Editing a minibinder against a DUF6265 domain-containing protein

Target, a DUF6265 domain-containing protein from Cytophagaceae: MKKQIMIMSVCLLIAGASQAQVKEFAWLVGTWKIKDKMVFERWKPARDGKALEGFSFRIKGTDTVAMEQIRFIYEGNSFHYIPDLAGDQPPVDFKLTQHNAQGFVAENPQHDFPKVIRYKLIRKENADVIEASIEGDGKVIPYHFERVK

Starting binder: QITLEELKDMVRKGEISKKTLAQFFGDEILADMFMDIAKESSDDDEVDNAYLRQLFARAQRRNQ

All structures and binding outcomes here are computational predictions, and none has been measured.

Variant 1. R53L+R58V edited the binder's helix 4. R53 had rested on target F113, near the like-charged K139, while binder R58 had touched target L85, A86 and Q89 and formed a salt bridge with D88. Predicted affinity rose sharply, making this the current lead. L53 kept F113, V58 kept Q89, and binder Y51 gained a hydrogen bond to the target's M67 backbone. Relieving charge repulsion may have helped, though neither edit was tested alone.

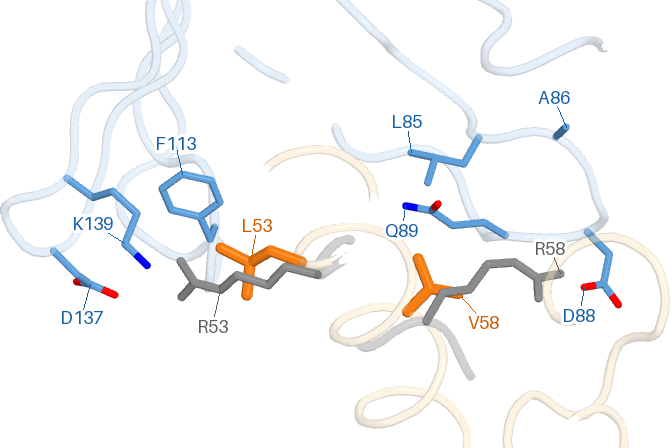
R53L+R58V (old side chains gray, new ones orange) among target residues in blue, including D88, Q89, F113 and K139. Dashes in these pictures mark polar contacts in a single prediction; the text follows the consensus of the predictions, so the two can differ.

Variant 2. L53D+R61H replaced the leucine on target F113 and an arginine that bonded to target H111 and D112. In this binder, the pair was predicted to reduce binding greatly. No reliable pose emerged. Aspartate probably suited the aromatic ring poorly, and histidine lacked arginine's reach and dependable charge.

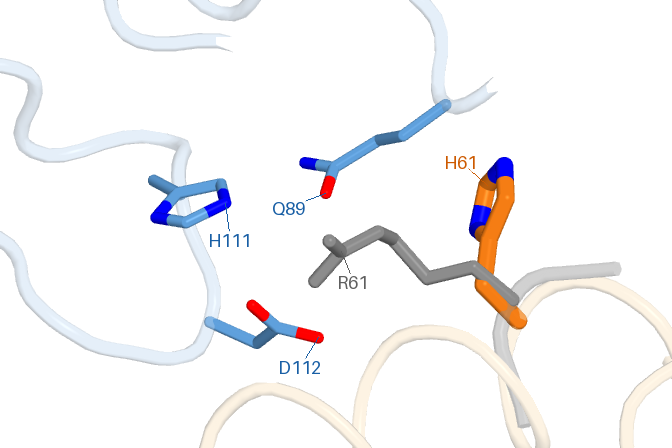
R61H laid onto the lead's pose, near target Q89, H111 and D112.

Variant 3. A57L changed a helix 4 alanine that only grazed target D112. Assessed against the target, it gave a predicted gain in affinity and became the current lead. L57 packed against both D112 and F113, and this added burial apparently outweighed the loss of binder R61's hydrogen bond to target H111.

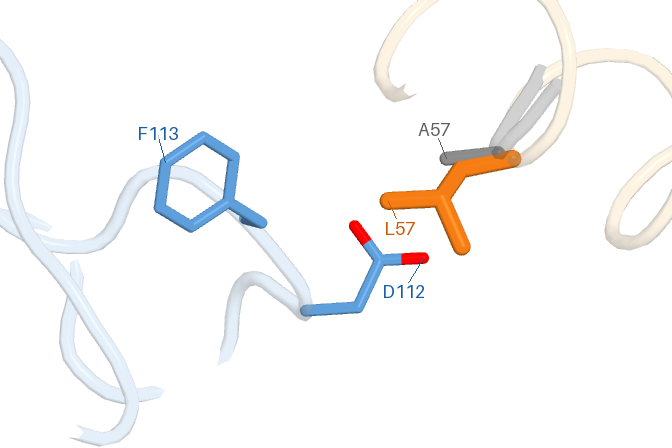
A57L beside target D112 and F113.

Variant 4. D45E+Y51V altered a loop aspartate paired with target K37 and the helix 4 tyrosine lying on target M67 and L85. Modelled binding went far down, and the complex could not be placed with confidence. Glutamate kept the charge, so the likelier cause was valine's lack of a ring and hydroxyl.

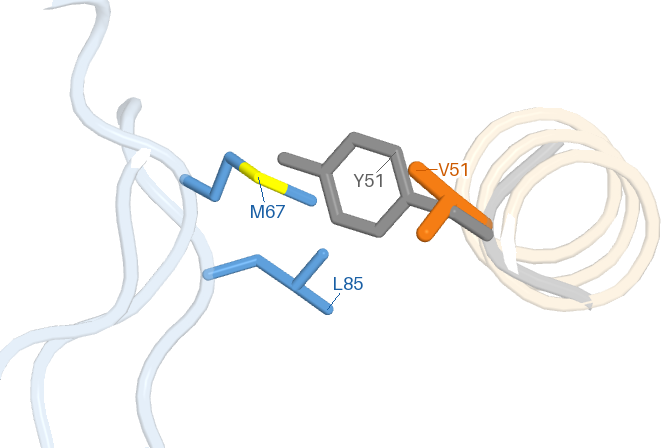
Y51V laid onto the lead's pose, with target M67 and L85.

Variant 5. L30W+I37E edited helix 3, where L30 brushed target A86 and I37 lay against target R58. The affinity prediction came back much lower, with no dependable pose. Tryptophan may have been too bulky, or glutamate, despite its complementary charge, may have failed to replace isoleucine's packing.

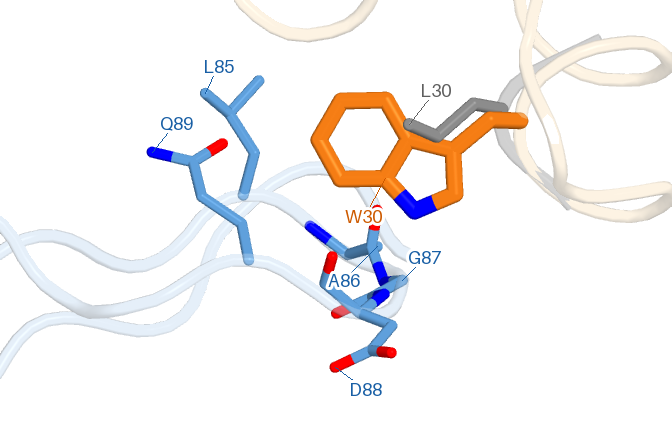
L30W laid onto the lead's pose, near target A86, G87 and D88.

Variant 6. D27L+E46K changed a loop residue skimming target G87 and a helix 4 residue skimming target V140, I141 and P142. These edits were expected to weaken binding substantially. Both new side chains remained peripheral, but binder Y51 lost its backbone hydrogen bond. The local contacts did not explain so large a drop.

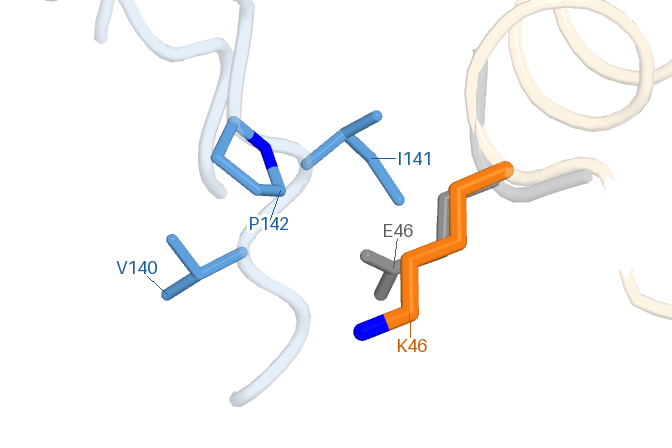
E46K beside target V140, I141 and P142.

Variant 7. Y51F+R61G removed the hydroxyl from the tyrosine bonded to target M67 and the side chain paired with target D112. The variant showed a large computed loss in affinity and no trustworthy pose. Either missing polar contact could have been responsible, and glycine may also have loosened the helix.

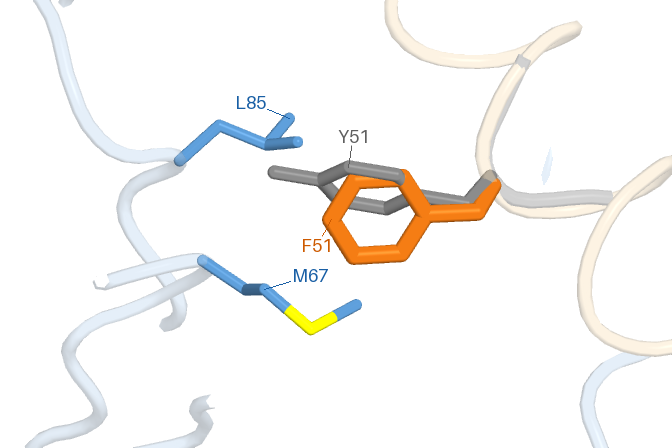
Y51F laid onto the lead's pose, with target M67 and L85.

Variant 8. Y51R+L57A replaced the tyrosine on target M67 and L85 and undid the leucine on target D112 and F113. What happened to predicted binding was a steep fall. R51 found a salt bridge with target E68 but lost L85 and the backbone bond, while A57 hardly reached D112. The new charge pair apparently could not make up for these losses.

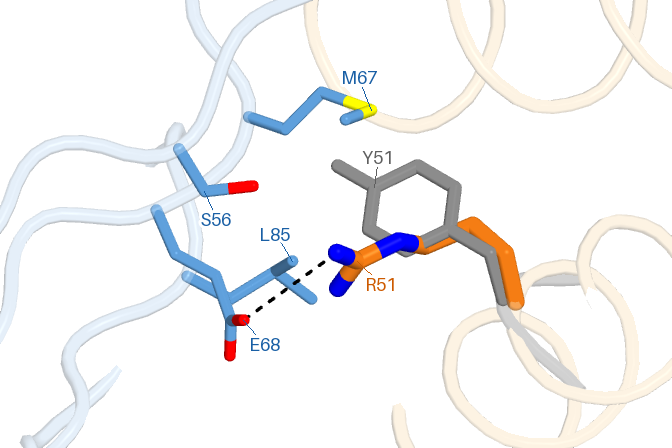
Y51R with target S56, M67, E68 and L85.

Variant 9. D9S edited a helix 1 residue with no consistent target contact. Predicted affinity was essentially flat, and the current lead stayed. Serine made no steady contact either, which likely explained the indifference.

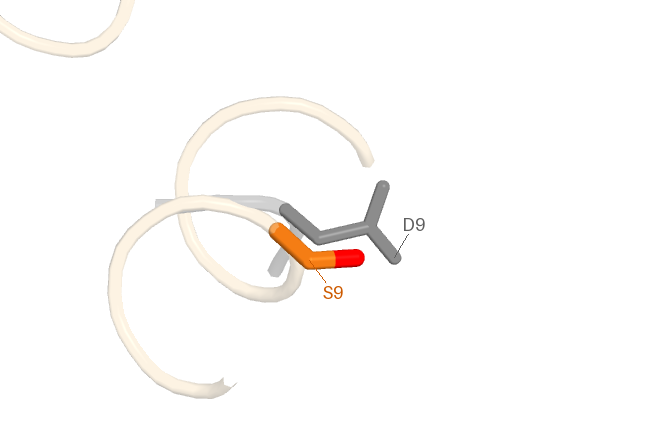
D9S, with no target residue near enough to draw.

Variant 10. D48Y+V58N changed the helix 4 aspartate bridging target K37 and R58, and the valine lightly touching target L85 and Q89. Together they were predicted to cut binding heavily. Y48 packed on target V39 and R58, and N58 hydrogen-bonded to Q89, but binder Y51 lost its bond to M67. Removing an acid from between basic residues was a plausible cause.

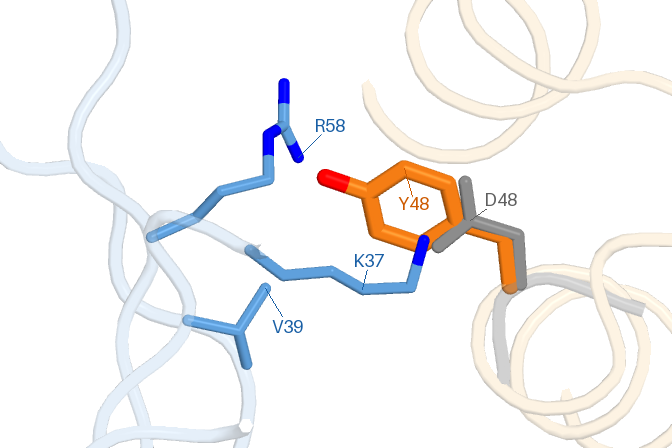
D48Y among target K37, V39 and R58.

Variant 11. E40Q+Q54V replaced the helix 3 glutamate paired with target K60 and a helix 4 glutamine at the edge of target F113, P114 and I134. Against the target, this meant a major loss in modelled affinity, with no convincing pose. The salt bridge could no longer form, and valine is a poor helix former, so either edit could have hurt.

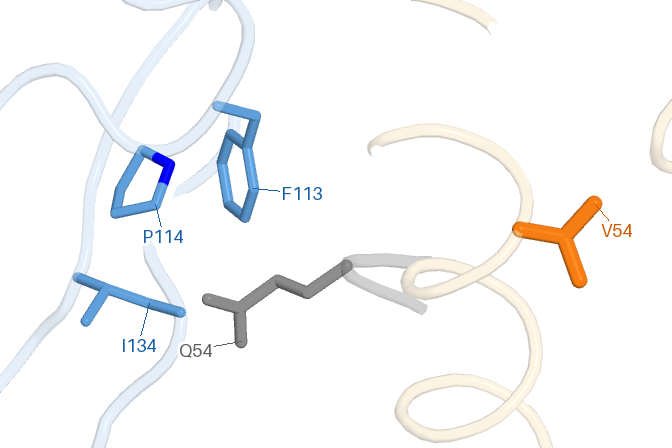
Q54V laid onto the lead's pose, near target F113, P114 and I134.

Variant 12. E46D+R61H shortened the glutamate grazing target V140 to P142 and exchanged the arginine paired with target D112. Computed binding dropped a long way. D46 only brushed I141, H61 made a hydrogen bond in place of the salt bridge, and binder L57 slipped off D112. As in variant 2, histidine seemed a poor substitute, though it was never tested alone.

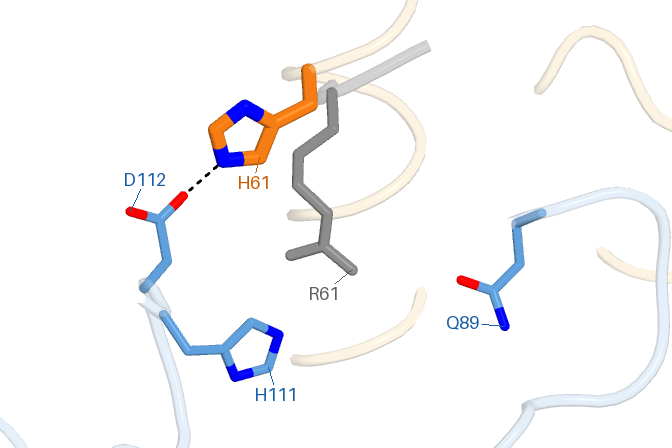
R61H near target Q89, H111 and D112.

Variant 13. V47E changed a helix 4 valine nestled against target I34, K37 and Y143. The predicted affinity was sharply down. E47 gained a salt bridge with K37 and still touched Y143, but lost I34. This site appeared to value nonpolar packing above another charge pair.

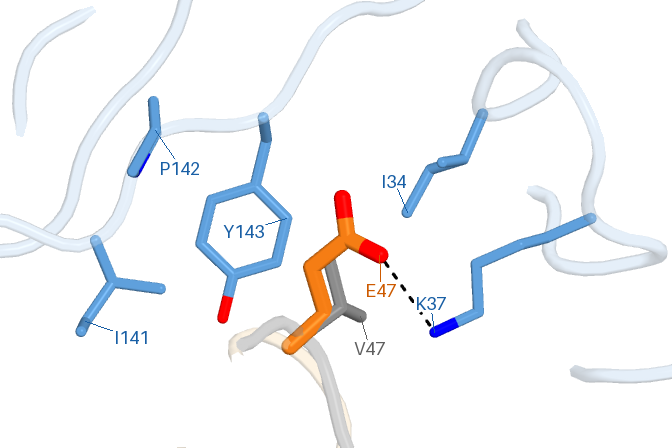
V47E with target I34, K37 and Y143.

Variant 14. V58G removed a side chain in marginal contact with target L85 and Q89. The edit was not expected to alter binding appreciably, and the current lead was kept. G58 still grazed Q89, suggesting that the valine itself contributed little.

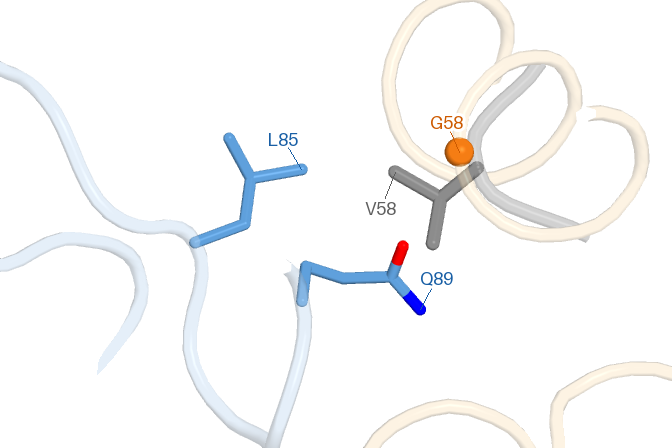
V58G beside target L85 and Q89.

Variant 15. A50D replaced a helix 4 alanine packed against target I141. It brought a large predicted loss in affinity, and no pose was reliable. Burying a charge against this hydrophobic side chain was probably costly.

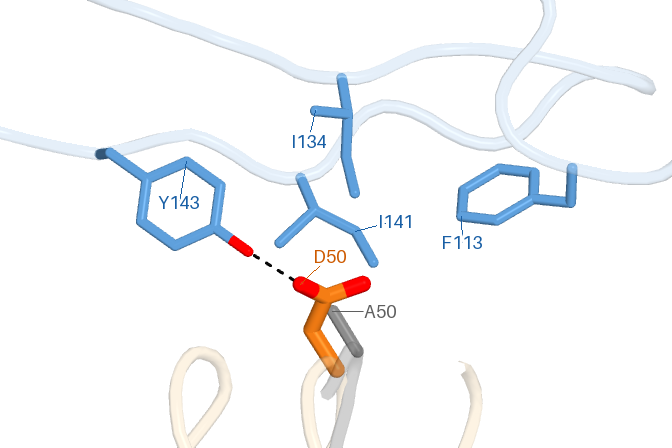
A50D laid onto the lead's pose, near target F113, I134, I141 and Y143.

Variant 16. M33L+V47I edited the helix 3 methionine then resting on target M67 and the valine on target I34, K37 and Y143. Modelled binding went up, and this became the current lead. L33 only skimmed target V65, A66 and A86, while I47 retained all of valine's partners. Isoleucine may have filled the site better, but the pairing left the credit uncertain.

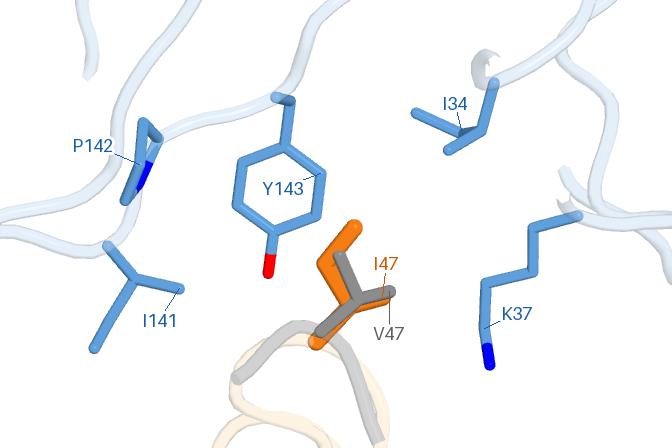
V47I with target I34, K37 and Y143.

Variant 17. Q54Y+R62S changed helix 4 residues that packed on target P114 and formed a salt bridge with target D88, respectively. The affinity prediction fell markedly. Y54 contacted target L85 and H111 instead, and S62 merely brushed Q89. The lost salt bridge, the bulky ring, or both may have been to blame.

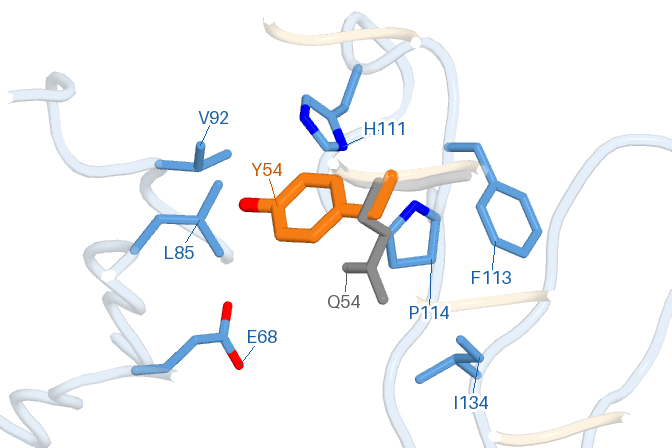
Q54Y among target L85, H111, F113 and P114.

Variant 18. T20E+L53M altered a helix 2 threonine with no steady contact and the leucine on target F113. In this binder, they were predicted to leave binding about the same, so the current lead stood. E20 found no lasting partner, while M53 packed on F113 and K139, suggesting that either hydrophobic side chain could serve.

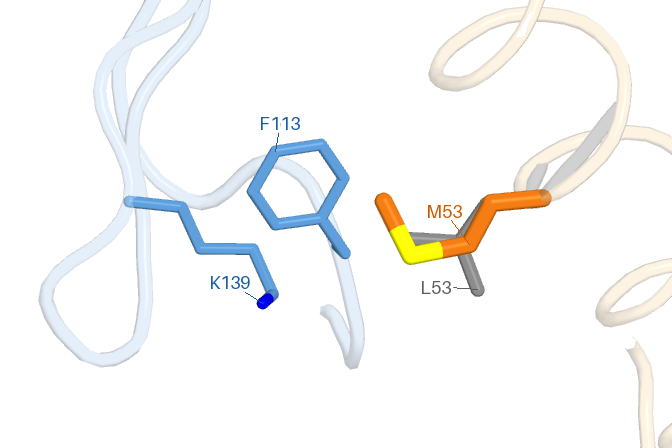
L53M beside target F113 and K139.

The best design was variant 16, which carried M33L+V47I+R53L+A57L+V58 in place of the starting residues, the last from the R58V edit. It had a confidently modelled interface and was predicted to bind far better than the start.

Final binder: QITLEELKDMVRKGEISKKTLAQFFGDEILADLFMDIAKESSDDDEIDNAYLLQLFLVAQRRNQ

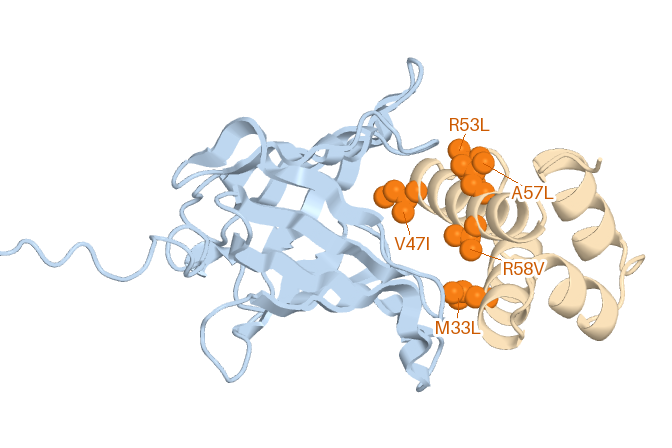
The final complex, with the target pale blue, the binder pale orange and the changed side chains as orange spheres.

The predictions favored an interface carried mainly by helix 4, with nonpolar side chains at its core: isoleucine or valine at binder position 47 against target I34 and Y143, alanine at 50 against I141, and leucine or methionine at 53 with leucine at 57 against F113. They also favored keeping binder Y51, whose ring and hydroxyl suited target L85 and the M67 backbone, and binder I37 on target R58.

Around that core, the preferred designs matched charges: binder E40, D45 and D48 faced the target's K60, K37 and R58, while binder R61 and R62 faced its D112 and D88. These positions, like 37 and 51, were edited only in pairs, so their individual importance remained inferred. Binder positions 9 and 20 looked tolerant, and 58 accepted valine or glycine. The predictions argued most clearly against acids at 47 and 50, and more tentatively against either charge at 53 or trading established salt bridges for neutral contacts.